A minibinder against an Actinomycetes extradiol dioxygenase domain protein

Target sequence: MITGVAFVPSTPLLVPAVGVGASHELDHLRAGCMAALAEVLSPATQRVVVVGAGAKNRLYTEGSGTLRGFGVDLDVDLSFALNVPGEPPLPQAPGGGERLPLALTLGTWLLQQAGWSGERLAVEIDMTADEAEVDSRALEVAHLLESDLPTALLVVADGSAARTEKAPASLHPEAAGFDAAVAAALASGLPANLGALDRERAIEVSAGGWPAWHLASSLCAGAEFQARMHADEAPYGVGYLVAEWVVR

Starting binder sequence: MKPELKIMLYNAMDYFVFSIISYSDDKLDEAEDLRYQLNKAINEPEDPKDYDKLLEKMREILNNSKVPEKDKKHLMKKAEEIIKDIIKEVQ

Computed backbone of the complex, before any changes:
């Protein structure tokens, strides 16, 4: 049962060391991500599923990720290695299991920052998947989650990469409108509104988060959440959206 | 290098790699290696001819990918901009 969802960006800039001298520009974004996680990770939460888009459909029950491609000697391990406050962290096993794609690496890092020590796994959704493929993936994931454990989702996804002239995908005039529709869907707390986001428009405006948002919508089908927005901005031409959904 | 430019270069680099991987999962290892080399170029001075090799590698990976042809032209322009900006700021 999905009891809450945290929505965070998939930017490596969430990790302060990546931003170096500019890291303070995103302190509020990081604070929003942590606030959303804190609301979603209740004492009743027994499992966290990190959701992100990548090169293929894959379920990870173990795996490691790295930020070395961004000049940061930082590794994360998805395994249930315990991070008990006040005790030394358990050694991470480099090369153990599958290599996590960036979005799942960032989600794992956020869980470590939040002190989550319970069951965790990660779901990669193929970034080129259409609605039917994502819905089929959601059925597979829902089947794996049938254990009735109170489960939180951590959805790691960016809005449009085309928000400004200097954006990675250059400016697209429809990019801001698309991200506003995403923000409205997130603010509604209604999964169907998130599921109604137009895939063709998401592709057009280089909004890579669409498959992960659609997967989360399908996993949460029929639920209603109390929603809160923490961020809706595009400081570097990429839409960063932070929100939480909590069952009433 | 100015921190805000470094951030913009990381985003452009990630966009380039993401676009390739989204169509060509068989290029994942090459694209990740490319990301690592671009990061080194952003943070460490390099021989000028090494930047030409890096741009050629970006072109080769993109051209051998399944990225749609109209998008390849756009992405190649972005690759040239990334390298030009790196050269300007680290030299």
């Amino acid at each position: 049962m999905i009891t809450g969802v945290a929505f965070v960006p998939s930017t490596p800039l969430l990790v302060p060391a990546v931003g170096v001298g500019a890291s303070h520009e995103l302190d509020h974004l990081r604070a929003g991500c942590m606030a959303a996680l804190a609301e979603v990770l209740s004492p009743a939460t027994q499992r966290v599923v990190v959701v992100g888009a990548g090169a293929k459909n894959r379920l990870y029950t173990e795996g490691s990720g790295t930020l070395r491609g961004f000049g940061v000697d930082l590794d994360v391990d998805l395994s249930f290695a315990l991070n008990v406050p006040g005790e030394p962290p358990l050694p991470q096993a480099p090369g153990g299991g599958e290599r996590l794609p960036l979005a799942l690496t960032l989600g794992t890092w956020l869980l470590q920052q939040a002190g989550w020590s319970g069951e965790r796994l990660a779901v990669e959704i193929d970034m080129t998947a259409d609605e039917a493929e994502v819905d089929s993936r959601a059925l597979e994931v829902a089947h794996l989650l049938e254990s009735d454990l109170p489960t939180a989702l951590l959805v790691v996804a960016d809005g449009s990469a085309a928000r400004t002239e200097k954006a990675p995908a250059s400016l697209h005039p429809e990019a801001a409108g698309f991200d506003a529709a995403v923000a409205a869907a997130l603010a509604s707390g209604l999964p169907a509104n998130l599921g109604a986001l137009d895939r063709e428009r998401a592709i057009e405006v280089s909004a890579g988060g669409w498959p992960a948002w659609h997967l989360a919508s399908s996993l949460c089908a029929g639920a209603e959440f109390q929603a809160r927005m923490h961020a809706d901005e595009a400081p570097y031409g990429v839409g960063y959206l932070v929100a939480e959904w909590v069952v009433r | 290098m100015k921190p805000e430019l470094k951030i913009m270069l990381y985003n452009a680099m990630d966009y380039f790699v993401f676009s390739i991987i989204s169509y060509s999962d068989d290029k994942l290892d090459e694209a990740e290696d490319l990301r690592y080399q671009l990061n080194k170029a952003i943070n460490e001075p390099e021989d000028p001819k090494d930047y030409d090799k890096l741009l050629e590698k970006m072109r080769e990976i993109l051209n051998n990918s399944k990225v749609p042809e109209k998008d390849k032209k756009h992405l190649m322009k972005k690759a040239e901009e990334i390298i030009k900006d790196i050269i300007k700021e680290v030299q």

The target was an Actinomycetes protein containing an extradiol ring-cleavage dioxygenase class III subunit B domain, and the site consisted mostly of loops. Helix 1 of the 91-residue binder lay across target Leu13, Val18, Ala22, Phe70, Met127, Pro168 and Tyr236. Helix 2 met the target loop from Gly69 to Gly71, and helix 4 reached the backbone of target Pro168. All structures and outcomes described here were computed rather than measured.

The first candidate changed binder isoleucine 7 to arginine, tyrosine 10 to phenylalanine and asparagine 39 to tyrosine. It was predicted to bind more weakly than the starting design. Ile7 had rested against target Leu13, Ala22 and Tyr236, while Tyr10 and Asn39 had hydrogen-bonded to the target backbone at Phe70 and Gly71, respectively. A charge in the nonpolar surroundings of position 7 may have been costly, but the candidate could not be placed reliably on the target.

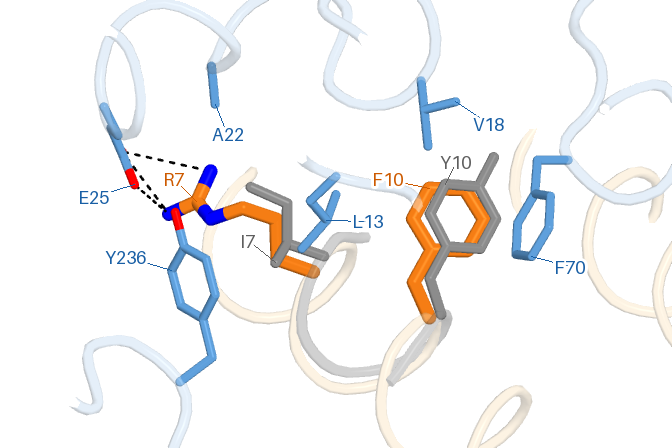
Isoleucine 7 to arginine and tyrosine 10 to phenylalanine near target Leu13, Phe70 and Tyr236, with old side chains gray, new ones orange and target residues blue. The close-ups each come from a single predicted structure, whose polar contacts are dashed; the text goes by what most predictions agree on, which may be fewer bonds.

Changing lysine 6 to alanine, tyrosine 15 to isoleucine and lysine 78 to glutamate was predicted to be damaging. Tyr15 had lain against target Pro168 and Ala169, and Lys78 had hydrogen-bonded to that proline's backbone. No dependable binding arrangement emerged. Aromatic rings pack well on proline, and glutamate cannot donate a hydrogen bond to a carbonyl, so either change could have contributed.

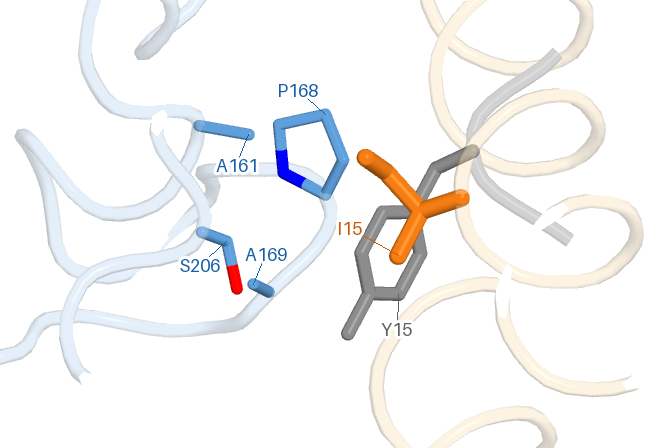
Tyrosine 15 to isoleucine beside target Ala161, Pro168, Ala169 and Ser206.

The next candidate combined tyrosine 10 to lysine, tyrosine 15 to serine and lysine 27 to leucine. Predicted affinity fell, and the binder's placement became uncertain. Lys27, in a loop, had made no lasting contact, so the likelier cause was the removal of aromatic surface from target Val18, Phe70 and Pro168.

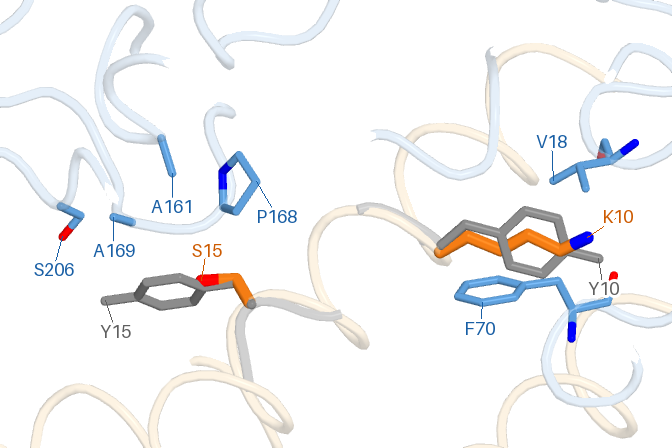
Tyrosine 15 to serine and tyrosine 10 to lysine, overlaid on the earlier design's pose, near target Val18, Phe70 and Pro168.

Aspartate 25 to leucine was predicted to be tolerated, with little change. Both side chains at this loop position only grazed target Ala55 and Lys56, probably too lightly for their chemistry to matter. The starting design remained the running best.

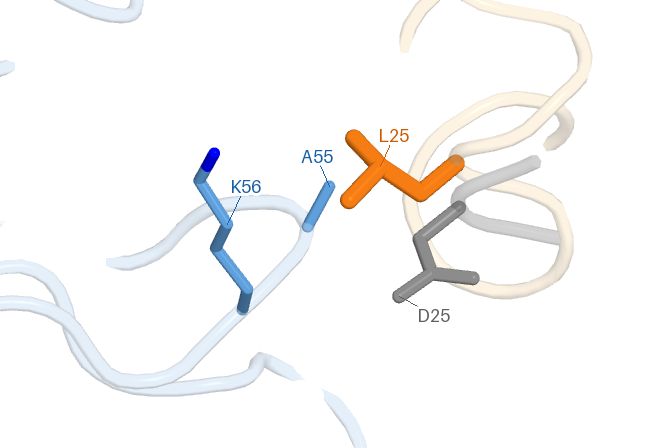
Aspartate 25 to leucine beside target Ala55 and Lys56.

Asparagine 11 to valine, arginine 35 to glutamine and lysine 77 to glutamate were together predicted to be advantageous, and all were carried forward. Asn11 had only brushed a largely nonpolar patch, whereas Val11 settled against target Pro168 and Tyr236, plausible partners for a small hydrophobic group. Gln35 kept the arginine's contacts with target Gly69 and Phe70, and position 77 stayed off the interface. Elsewhere, binder Asp14, Tyr15 and Tyr23 gained contacts, while Pro3 lost touch with target Gly21. This comparison could not apportion the credit.

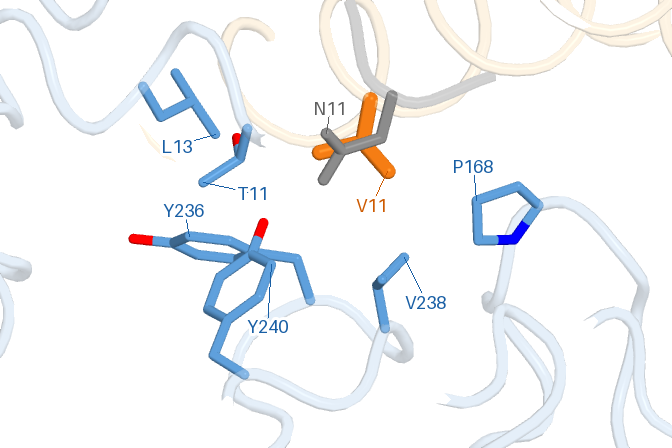
Asparagine 11 to valine among target Pro168, Tyr236, Val238 and Tyr240.

On the new running best, isoleucine 7 went to histidine, tyrosine 10 to leucine and lysine 78 to aspartate. Predicted affinity fell sharply, and no reliable complex was modelled. Ile7 had touched target Ala22 and Tyr236, Tyr10 had touched target Val18, and Lys78 had hydrogen-bonded to the backbone of target Ala167. A polar residue at position 7 and an acid at 78 both echoed earlier losses, although neither was tested alone.

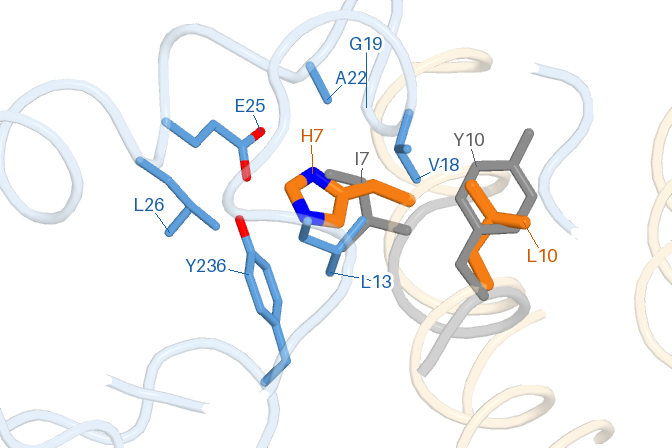
Isoleucine 7 to histidine and tyrosine 10 to leucine near target Leu13, Val18, Ala22 and Tyr236.

Asparagine 39 to arginine was predicted to be severely damaging. Asn39, in helix 2, had leaned on target Phe70, and with arginine the binder had no well-defined position. A long, charged side chain was probably ill suited to this hydrophobic spot.

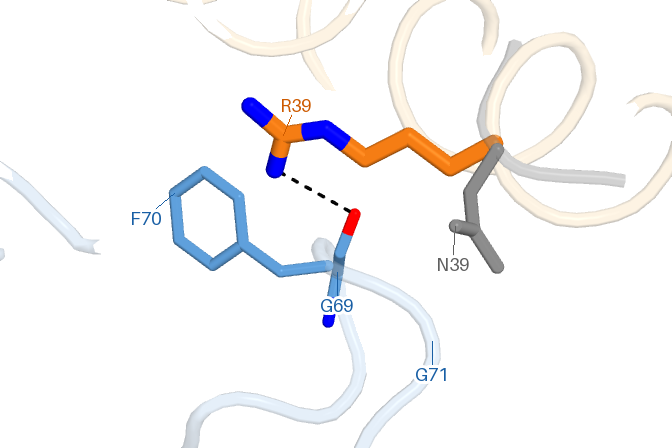
Asparagine 39 to arginine beside target Gly69, Phe70 and Gly71.

With asparagine 39 changed to phenylalanine, the candidate was predicted to bind far more tightly, and it became the running best. The partner was still target Phe70, but it now met an aromatic ring in place of a polar amide. Better burial of nonpolar surface was the likely explanation. Binder Pro3 also regained its contact with target Gly21.

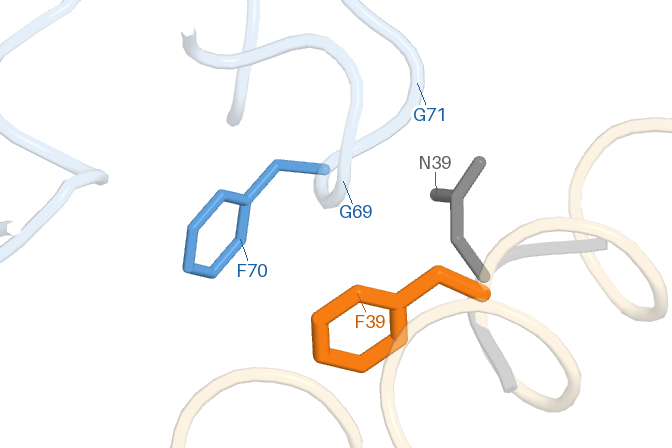
Asparagine 39 to phenylalanine beside target Gly69, Phe70 and Gly71.

Proline 3 to lysine, methionine 8 to aspartate and lysine 78 to tyrosine left predicted affinity about the same. Lys3 added target Val20 to the proline's contacts, while Asp8 gave up the methionine's contact with target Lys166. Tyr78 hydrogen-bonded to the backbone of that target lysine and lay against target Ala167 and Pro168, and binder His74 gained a bond to the same loop. Gains and losses may have cancelled, and the substitutions were not kept.

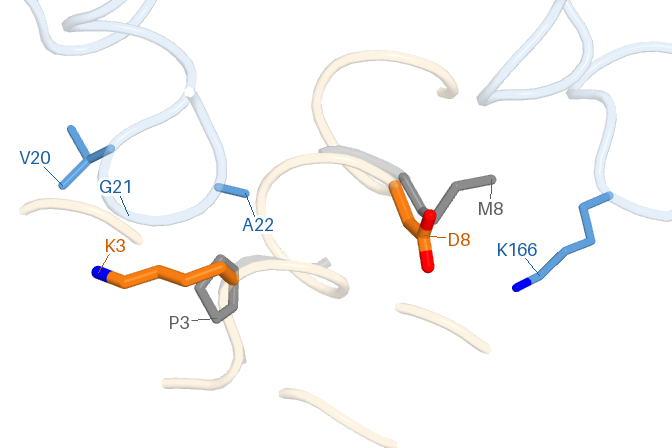
Proline 3 to lysine and methionine 8 to aspartate near target Val20, Gly21, Ala22 and Lys166.

Another candidate changed valine 11 to asparagine, tyrosine 15 to serine and serine 19 to isoleucine. It was predicted to bind much more weakly and could not be positioned with confidence. Ser19 had no steady partner, but Val11 and Tyr15 had both covered target Pro168. Tyr15 had also reached target Ala161 and Ala169 and hydrogen-bonded to target Ser206. Small polar replacements presumably left this patch poorly covered.

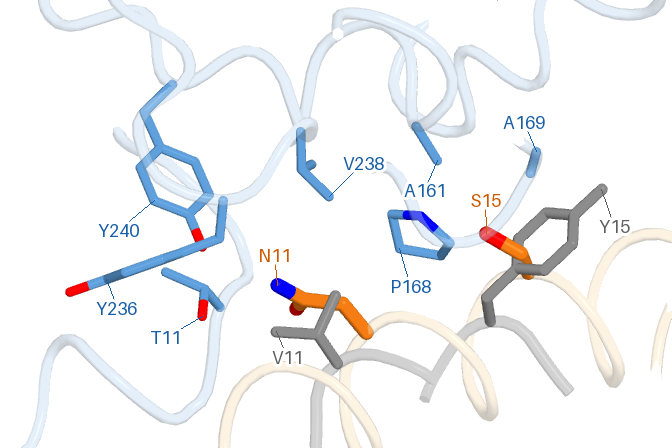
Valine 11 to asparagine and tyrosine 15 to serine near target Ala161, Pro168 and Tyr236.

Tyrosine 10 to leucine, valine 11 to glutamate and isoleucine 21 to methionine were predicted to be tolerated, leaving the running best unchanged. Leu10 traded the tyrosine's backbone hydrogen bond and contact with target Val18 for packing against target Pro12, Leu13 and Phe70. Glu11 still touched target Pro168 and hydrogen-bonded to target Tyr240, which may have offset the cost of its charge. Met21 kept target Ala55 and Met127 as partners and added the neighbouring Gly54. Elsewhere, binder Lys78 gained a backbone bond to target Glu165, and Met8 left target Lys166.

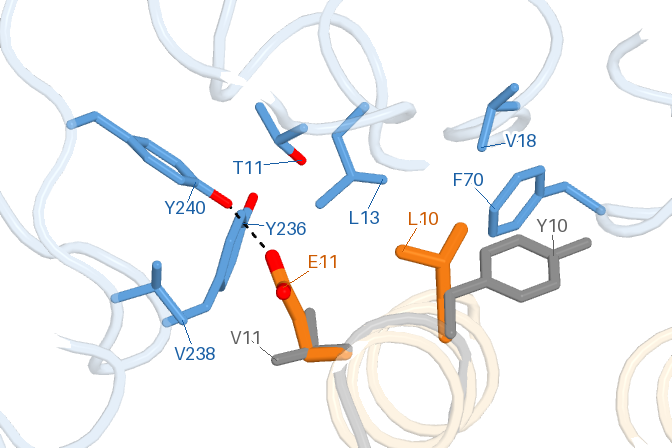
Valine 11 to glutamate and tyrosine 10 to leucine near target Leu13, Phe70 and Tyr240.

When glutamine 35 was changed back to arginine, predicted affinity fell steeply. Gln35 only skimmed target Phe70 in the running best, whereas Arg35 pressed against target Gly69 and Phe70, so the contacts did not explain the loss. The cost of partly burying a charge was one possibility. This single substitution suggested that glutamine had contributed to the earlier combined gain.

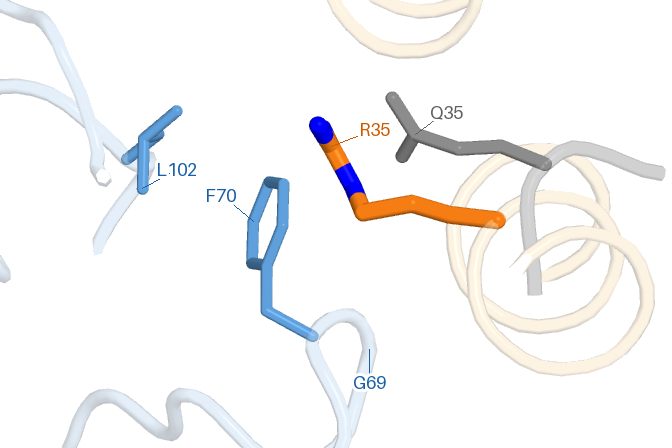
Glutamine 35 to arginine beside target Gly69, Phe70 and Leu102.

Phenylalanine 39 to tyrosine was predicted to be damaging. The ring stayed against target Phe70 and also reached target Gly71, but the added hydroxyl made no hydrogen bond to the target. It may have shed water without compensation, consistent with phenylalanine also outperforming asparagine and arginine here.

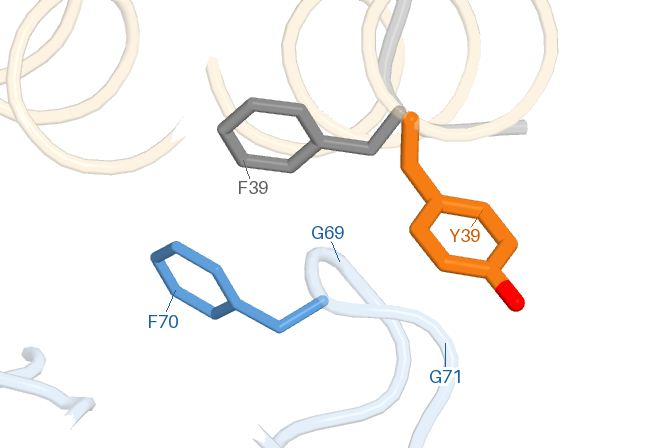
Phenylalanine 39 to tyrosine beside target Gly69, Phe70 and Gly71.

A candidate combining phenylalanine 18 to tryptophan, tyrosine 36 to histidine and asparagine 43 to serine was predicted to bind far more weakly. Trp18 stayed on target Met127 but shifted from target Gly208 to Gly54. His36 exchanged packing on target Gly69 for a hydrogen bond to the backbone of target Arg68, and Ser43 lost a faint contact with target Phe70 and Gly71. Either a poorer fit of the larger ring or thinner coverage by helix 2 could have been responsible.

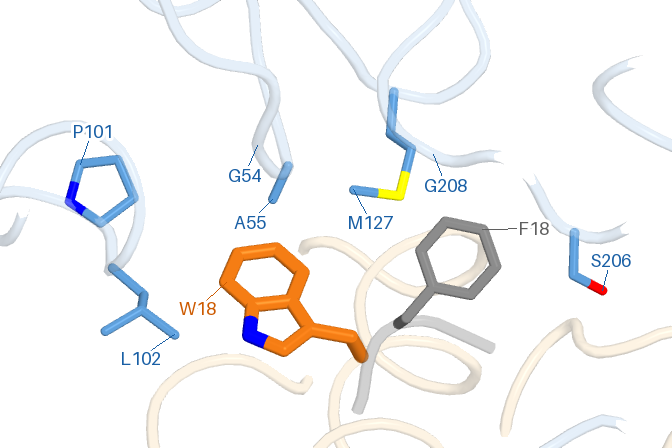
Phenylalanine 18 to tryptophan among target Gly54, Met127 and Gly208.

Valine 11 to phenylalanine caused a large fall in predicted affinity. Valine had fitted against target Pro168 and Tyr236, while the variant gave no trustworthy arrangement. Since flexible glutamate had been accommodated, the rigid ring was probably too bulky for the space.

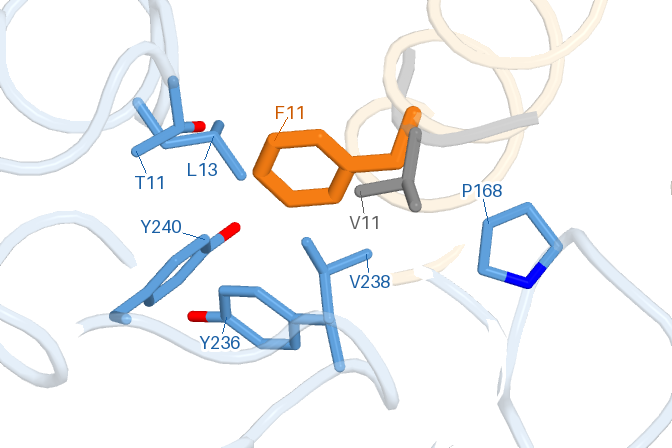
Valine 11 to phenylalanine, overlaid on the earlier design's pose, among target Pro168, Tyr236 and Tyr240.

Tyrosine 10 to valine was combined with serine 19 to glutamine and leucine 28 to lysine. Predicted affinity rose, and all were kept. Val10 lacked the tyrosine's backbone hydrogen bond but nestled among target Pro12, Leu13, Val18 and Phe70, a hydrophobic cluster suited to a branched aliphatic group. Lys28 made firmer contact with target Ala55 than leucine had, and position 19 remained without a steady partner. Binder Lys6 now touched target Val20, while binder Asn43 and His74 hydrogen-bonded to the target backbone at Gly71 and Ala167. Closer overall seating was a plausible cause, though no substitution was isolated.

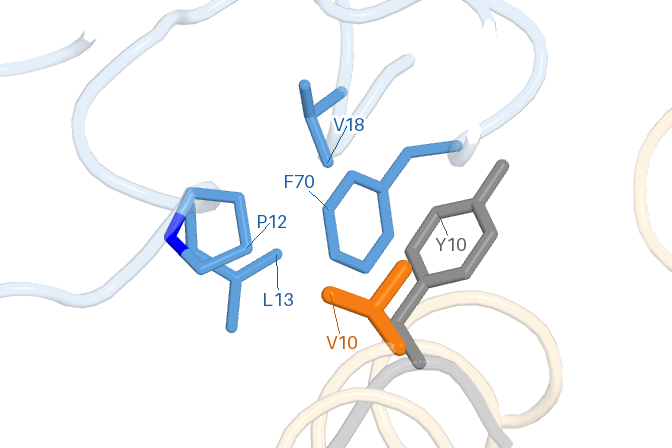
Tyrosine 10 to valine among target Pro12, Leu13, Val18 and Phe70.

This candidate was the best overall and was predicted to bind far more tightly than the starting design. It differed from the start by Val10, Val11, Gln19, Lys28, Gln35, Phe39 and Glu77.

Final binder sequence: MKPELKIMLVVAMDYFVFQIISYSDDKKDEAEDLQYQLFKAINEPEDPKDYDKLLEKMREILNNSKVPEKDKKHLMEKAEEIIKDIIKEVQ

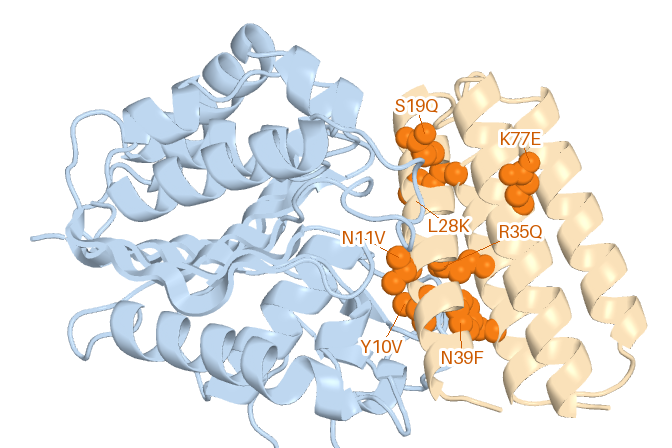
The whole final complex, with the target pale blue, the binder pale orange and side chains that differ from the start as orange spheres.

The predictions favored a largely hydrophobic face on binder helix 1. Aliphatic side chains at positions 7, 10 and 11 covered target Leu13, Val18, Pro168 and Tyr236. Binder Tyr15 supplied a ring for target Pro168 and a hydrogen bond for target Ser206, while binder Phe18 and Ile21 covered target Met127. Most of these preferences rested on combined substitutions. The clearest evidence came from helix 2, where single substitutions favored phenylalanine at 39 and glutamine over arginine at 35, both beside target Phe70. Around these contacts, polar side chains at binder positions 43, 74 and 78 hydrogen-bonded to the backbone of target loops.

The predictions disfavored arginine at binder position 35 or 39, a ring hydroxyl at 39 and a bulky ring at 11. Less certainly, they argued against polar residues at 7, acids at 78, a larger ring at 18 and loss of the tyrosine at 15.